Side-chain changes at a nanobody interface with a DUF3572 family protein

A largely helical surface that mixes hydrophobic side chains with charged ones poses a double problem: a binder must cover the former without stranding the latter away from water. The site studied here, on a DUF3572 family protein from an unclassified Methylobacterium, was of this kind. All structures and binding outcomes were computed, and none was measured.

Target sequence: MNRKSLQDDGSTRATAADHNLAVDVLGWMVADEDRLFPFLNATGLSPEDVRASLSDPAFLVGVLDHVMGDEPVLLACAQGLDIKPERIAAAWRRLSPQQSDEF

Starting nanobody sequence: QVQLVETGGGLVQAGGSLRLSCAASGSTSSVVFYGWFRQAPGKEREFVATIGRRSGSTYYADSVKGRFTISRDNGKNMVYLQMHSLKPEDTAIYYCAAFAPSPEIRGSLDAYWGQGTQVTVSS

Predicted complex (target, then binder):
């Protein structure tokens, strides 16, 4: 059984790599209070809650929403992670509910 | 690793003032922000105030806005909480905290706590 064959065509479905990228973006964000505090305030989470939220897909989508909503931050994040900004945007689209195949 | 030592707690009459100090040492360059939290008997620990290590941006719980001021001395790794107009309901153990990115768990923060200092506000 070929578990990866359905995703070789430039898949629109989120992958484990997209999830891992979202976690890496969060790691970059928590290193800077000016990026972290606005996000925590908007979500109502305390700094203590960040670890517990790592397993919540909605939390990770919220991290990408924050970065995607501020182009200078997106470009700095891409540079800091040594990836292209398009990779972050693609992960954001695949992980976001509004980019899913929902009805 | 970050070590935090609070001083300045004590007994004060309502309406009085008190200044708490917190000395930070160790790997302080990794700290993103410092904070003060408090825990009254029989209650959960609650947020009081935070200050960013680089920016100095401050945030306060509504219950202390206008009465408490968090500040820091960049050159000495000191964090302060100046408290005015103290009320009996401010009675608690006050904890200094530092938050830094976790080296073990990507995307997480490590929290470092001091031992706490007692503030008691009498009527």
């Amino acid at each position: 059984m070929n578990r990866k064959s359905l995703q070789d065509d430039g898949s629109t479905r989120a992958t484990a790599a997209d999830h891992n990228l979202a976690v890496d973006v969060l790691g970059w964000m928590v290193a800077d209070e000016d990026r972290l505090f606005p996000f925590l305030n908007a979500t109502g989470l305390s700094p203590e809650d960040v670890r517990a939220s790592l397993s919540d897909p909605a939390f990770l989508v919220g991290v990408l929403d924050h970065v995607m909503g501020d182009e200078p931050v997106l470009l700095a994040c891409a540079q800091g992670l040594d990836i292209k900004p398009e990779r972050i945007a693609a992960a954001w689209r695949r992980l976001s509910p509004q980019q899913s195949d929902e009805f | 690793q970050v070590q935090l030592v609070e001083t300045g707690g004590g007994l004060v009459q309502a309406g009085g003032s008190l200044r708490l100090s917190c000395a930070a040492s160790g790997s302080t360059s990794s700290v993103v922000f410092y904070g003060w939290f408090r825990q009254a008997p029989g209650k959960e620990r609650e947020f009081v105030a935070t200050i960013g290590r680089r920016s100095g941006s401050t945030y306060y719980a509504d219950s202390v806005k206008g009465r408490f001021t968090i500040s820091r001395d960049n050159g000495k790794n000191m964090v302060y909480l100046q408290m005015h107009s103290l009320k009996p309901e401010d009675t608690a153990i006050y904890y200094c905290a530092a938050f830094a990115p976790s080296p073990e768990i990507r995307g997480s923060l490590d929290a470092y706590w001091g031992q706490g200092t007692q503030v008691t506000v009498s009527s």

Residues were numbered sequentially along each chain, not by an antibody scheme. Every change was made in the binder and compared with the working design, meaning the best one up to that step.

Step 1 was G107->R in CDR3, where glycine had lain lightly against target V23, L26, G27, V30, V50 and L54. There was reason to expect weaker binding. No reliable complex emerged, perhaps because a long, charged side chain could not fit this hydrophobic patch.

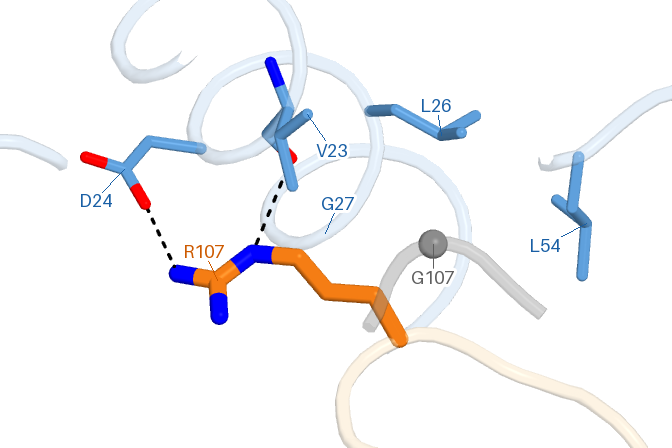
G107->R near target V23, L26, G27 and L54, with the old side chain gray, the new one orange and target residues blue. Throughout, dashed lines are the polar contacts of just the one model drawn; some don't hold up in repeat predictions, and the text doesn't count them.

Step 2 was V32->I/S57->R. In CDR1, V32 had packed against target A31, D32 and E33; in CDR2, S57 had grazed target E33 and D34. The target was predicted to be bound about as well as before, and neither change was kept. R57 formed a salt bridge to target D34 and met target F37, while I32 made only glancing contacts, so gains and losses may have cancelled.

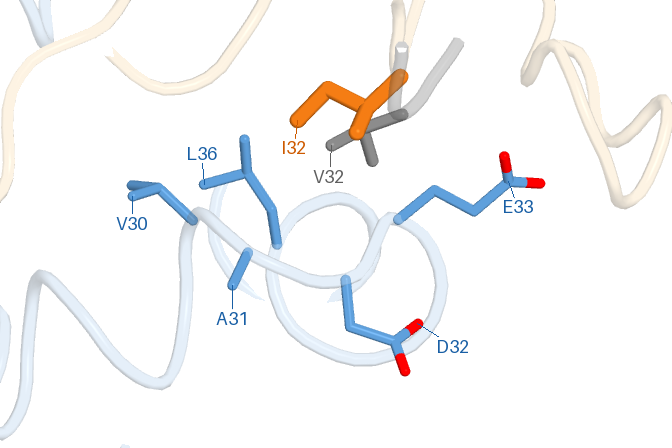
V32->I beside target A31, D32 and E33.

Step 3 was F33->Y/R106->Y. F33 had rested on target L36, F37 and P47, and R106 had contacted target V23 and paired with D24. The binder was expected to bind less tightly. Its placement became uncertain; a hydroxyl among hydrophobic residues or the loss of the charge pair could have been responsible.

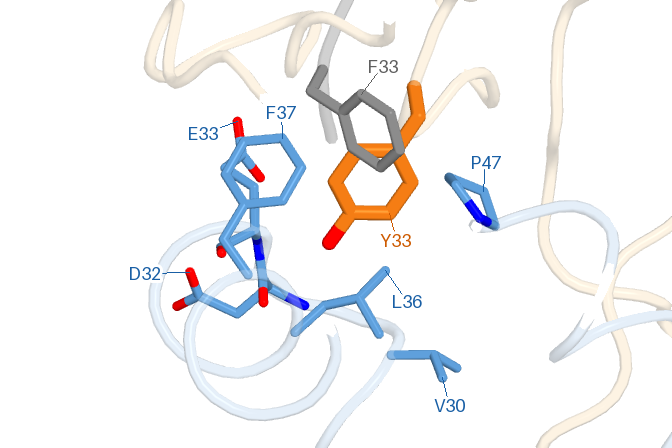
F33->Y near target L36, F37 and P47.

Step 4, S55->P/L109->M, replaced a CDR2 serine hydrogen-bonded to target E33 and a CDR3 leucine seated on target V30, L36 and P47. This left the predicted hold looser. No dependable pose was found, and the loss of serine's polar groups could not be separated from the loss of leucine's branched shape.

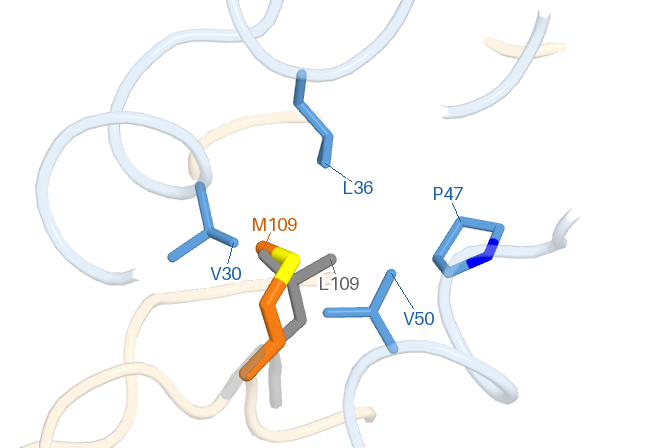
L109->M near target V30, L36, P47 and V50.

Step 5, G56->K/L109->E, altered the same leucine and a glycine that had brushed target E33. Weaker binding was predicted. The model gave no trustworthy complex, plausibly because glutamate brought charge onto a hydrophobic surface, though the lysine may have contributed.

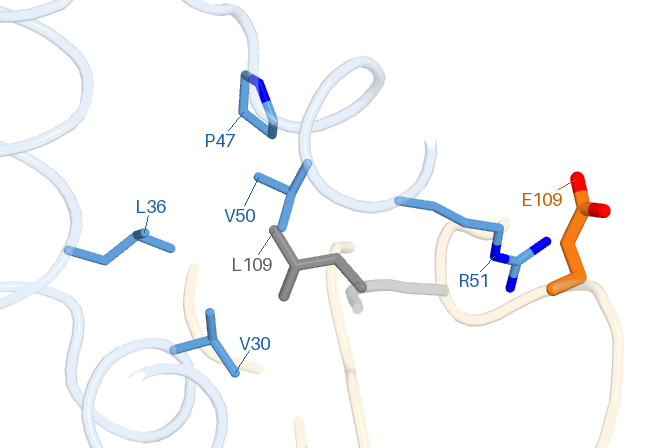
L109->E overlaid on the earlier pose, near target V30, L36, P47 and R51.

Step 6 was S57->N/F99->H. S57 had been marginal to the interface, and F99 in CDR3 had packed against target P47. The target was predicted to be bound far better, and this variant became the working design. N57 lay against target F37, while H99 retained P47 and hydrogen-bonded to target E48. Binder Y59 gained a hydrogen bond to the backbone of target L45, whereas binder R45 lost its salt bridge to E48 and binder V32 lost some packing. Histidine probably suited a spot needing both a ring and a polar partner, but neither change was tested alone.

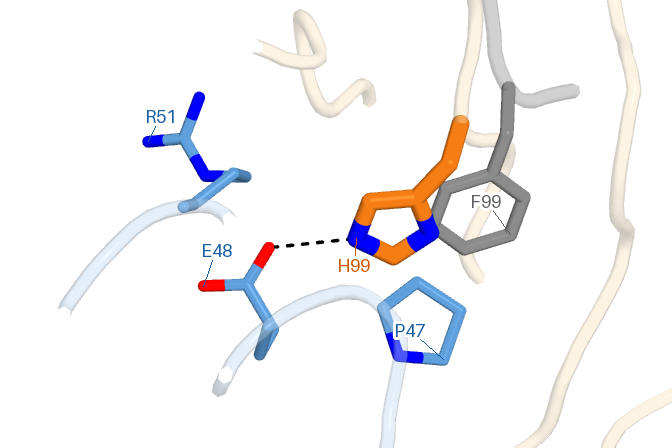
F99->H beside target P47, E48 and R51.

Step 7 was N57->S/D110->N. N57 had contacted target F37, and D110 in CDR3, originally salt-bridged to target R51, now only skimmed it. The binder was expected to bind much less tightly. S57 still reached F37, but N110 had no lasting contact and binder R106 left target V23. Removing a negative charge near R51 was one possible cause.

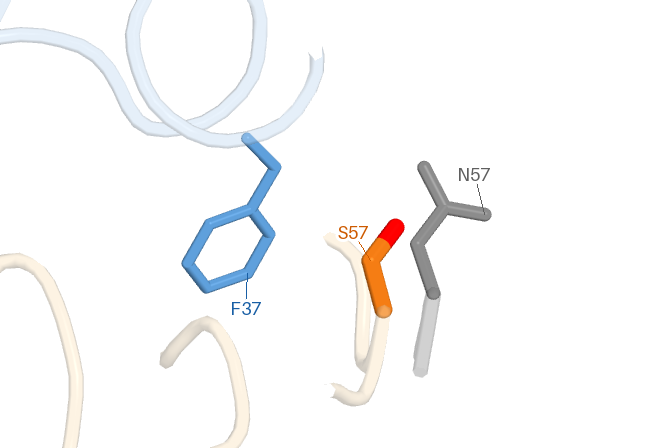
N57->S beside target F37.

Step 8 was G52->K/R54->N in CDR2. G52 had lain close to target E33, and R54 had made a backbone hydrogen bond to E33 and a salt bridge to target D34. The predicted hold became far looser. No reliable pose remained, which could have reflected crowding by lysine, the missing salt bridge, or both.

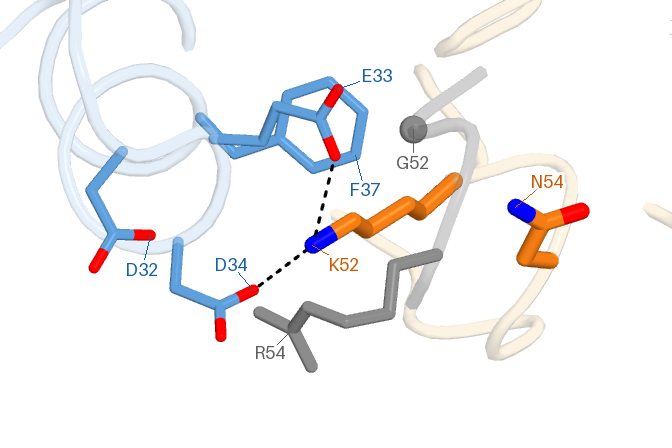
G52->K/R54->N near target D32, E33, D34 and F37.

Step 9 was L109->F. The leucine now packed against target V30, P47, V50 and R51, with a backbone hydrogen bond to R51. There was reason to expect much weaker binding. F109 kept most of these contacts but lost V50, and binder H99 came away from target P47. The ring apparently fitted less well and displaced its neighbours.

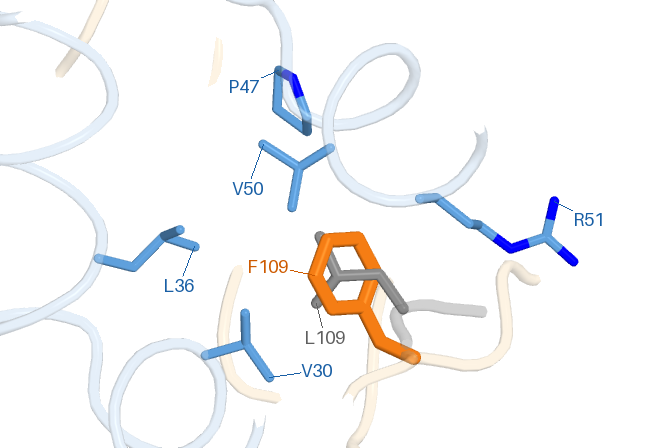
L109->F among target V30, P47, V50 and R51.

Step 10, L109->Y, put another aromatic residue at that position. The target was predicted to be bound worse than by the working design. Y109 retained target V30 and R51 but neither P47 nor V50, again suggesting a mismatch of shape. The contacts did not explain why the penalty was smaller than for phenylalanine.

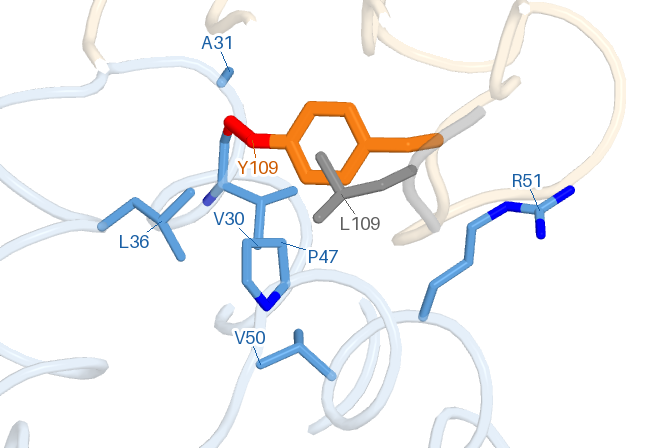
L109->Y among target V30, P47, V50 and R51.

Step 11 was P101->D, at a CDR3 proline resting on target A31. The binder was expected to bind far less tightly. It could not be placed with confidence; aspartate presumably removed both a nonpolar contact and a restraint on the loop.

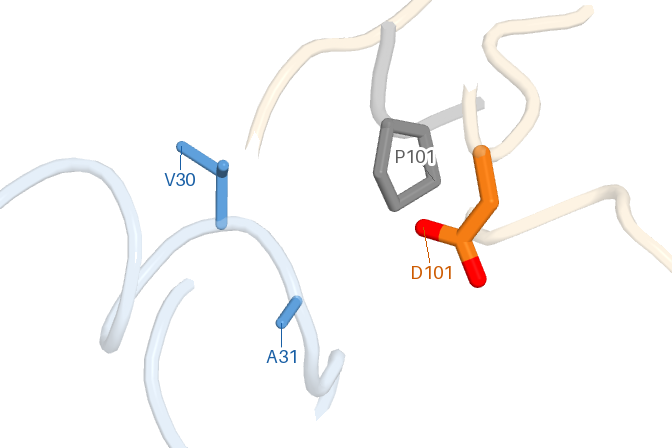
P101->D overlaid on the earlier pose, near target V30 and A31.

Step 12, D110->S, changed only the aspartate at the edge of target R51. This left the modelled hold much looser. S110 made no steady contact. So faint an original contact hardly explained the loss, but together with step 7 it suggested a role for the charge, in attracting R51 or in shaping CDR3.

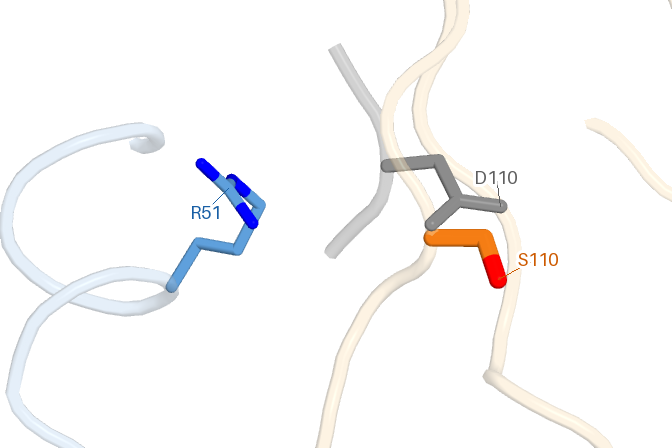
D110->S near target R51.

Step 13 was G107->V/S108->Y. Both residues had lightly touched target V30 and L54, and G107 had also approached V23, L26 and G27. Much weaker binding was predicted. No credible complex formed, suggesting that this stretch lacked room even for uncharged bulk, although either change could have been the cause.

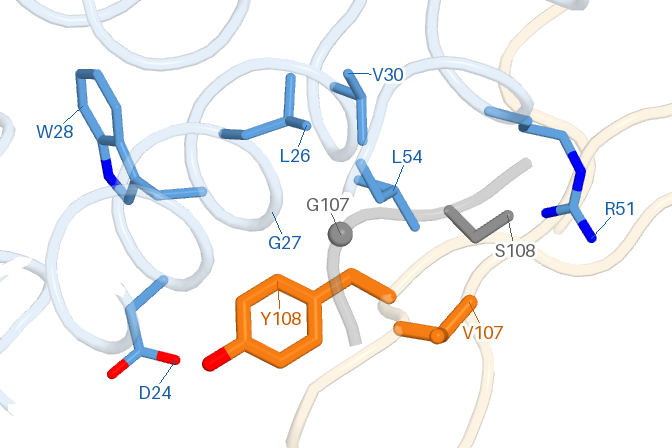
G107->V/S108->Y near target L26, G27, V30 and L54.

Step 14, N57->W, replaced the asparagine lying on target F37. The target was predicted to be bound far worse. The pose became unreliable, possibly because a broad, rigid indole could not adapt as the flexible arginine of step 2 had.

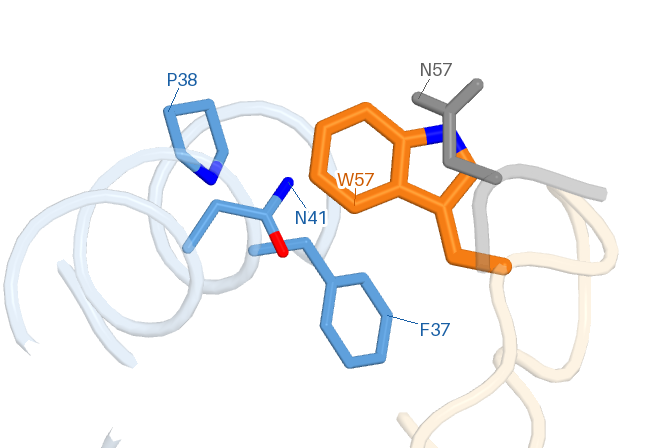
N57->W near target F37, P38 and N41.

Step 15 was Y59->Q/L109->Q. Y59 in CDR2 had covered target F37, L40, N41, G44 and L45 and bonded to the L45 backbone; L109 had occupied its patch around target V30 and P47. The binder was expected to bind much less tightly. No convincing pose resulted, probably because polar amides replaced well-packed side chains, with the share of each unknown.

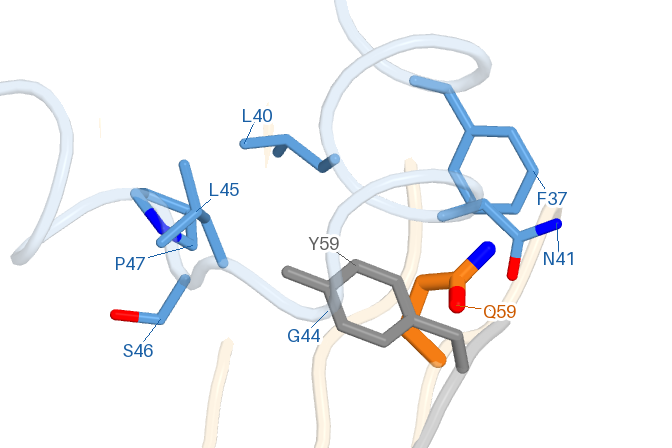
Y59->Q overlaid on the earlier pose, near target F37, L40, N41 and L45.

Step 16, G56->F/L109->D, changed the glycine next to target E33 along with that leucine. The predicted hold was left far looser. F56 still only grazed E33, while D109 had no persistent target contact. A short carboxylate was likely a poor substitute for leucine, though the change at 56 could not be excluded.

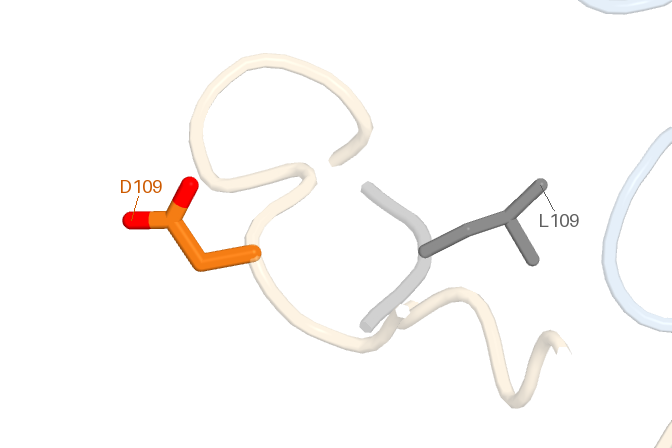
L109->D with the old binder overlaid on the new pose, and no target residue near enough to draw.

Step 17 was G107->E, at the glycine facing target V23, L26, G27, V30 and L54. There was reason to expect much weaker binding. No dependable complex was obtained. Since arginine had also been disfavoured, lack of space seemed a better explanation than the sign of the charge.

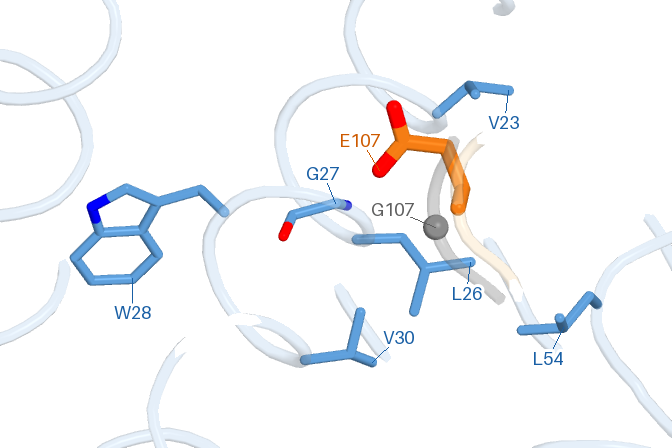
G107->E near target V23, L26, G27, V30 and L54.

Step 18 was V32->I alone, at a valine that by then only brushed target V30 and E33. The target was predicted to be bound better, and the change was carried forward. I32 packed against E33, its extra carbon perhaps closing a small gap. In step 2 it had been accompanied by R57 and preceded the rearrangement of step 6, which may explain why no gain appeared there.

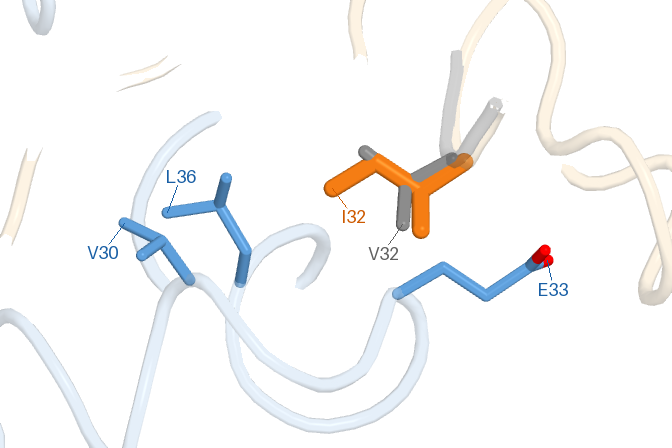
V32->I beside target V30, E33 and L36.

Step 19 was S55->P, at the serine whose backbone and side chain had hydrogen-bonded to target E33. The binder was expected to bind far less tightly. P55 lost steady contact, and a new bond from binder N57 to E33 evidently did not compensate. Proline has neither a backbone NH nor a hydroxyl, which probably also mattered in step 4.

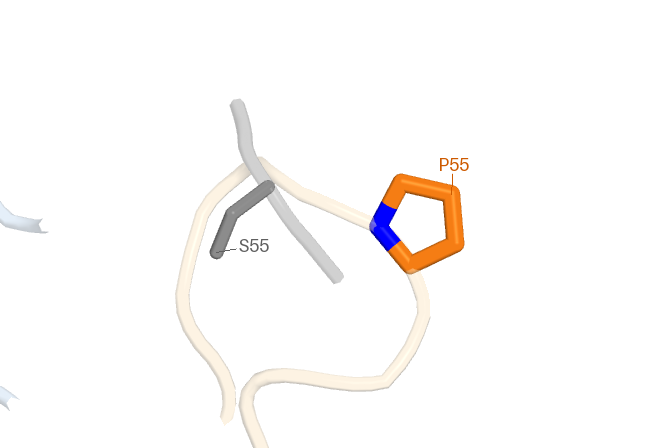
S55->P with the old binder overlaid on the new pose, and no target residue near enough to draw.

The best design overall carried V32->I/S57->N/F99->H. It had a confidently modelled interface and was predicted to bind far better than the starting nanobody.

Final sequence: QVQLVETGGGLVQAGGSLRLSCAASGSTSSVIFYGWFRQAPGKEREFVATIGRRSGNTYYADSVKGRFTISRDNGKNMVYLQMHSLKPEDTAIYYCAAHAPSPEIRGSLDAYWGQGTQVTVSS

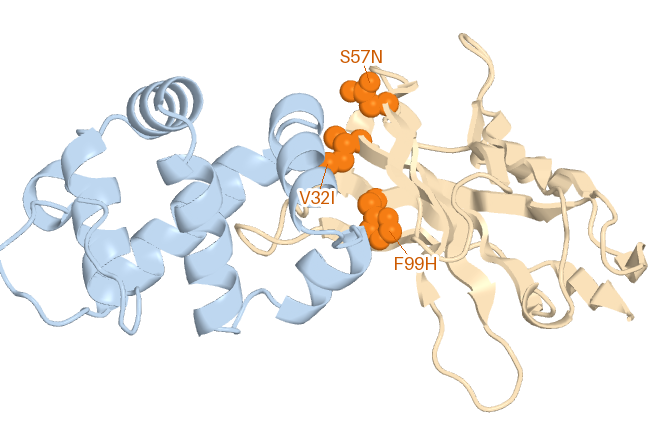
The final complex, with the target pale blue, the binder pale orange and side chains that differ from the start shown as orange spheres.

The predictions favoured a binder that met target E33 with hydrogen bonds from the backbone of CDR2 positions 53 to 55 and from a serine side chain at 55, with isoleucine at 32 packed alongside. On the hydrophobic surface, they favoured leucine at 109 against target P47 and V50, proline at 101 against target A31, and glycine at 107. Asparagine at 57, on target F37, and histidine at 99, beside target E48, were favoured as a pair, as was keeping aspartate at 110. Binder F33 and Y59 supplied aromatic packing around target F37, and binder R54 and R106 paired with target D32 and D24, although these binder residues were varied only in combination. The substitutions to avoid, by the same predictions, were aromatic or polar residues at 109, added bulk or charge at 107, tryptophan at 57, proline at 55, aspartate at 101 and loss of the acid at 110.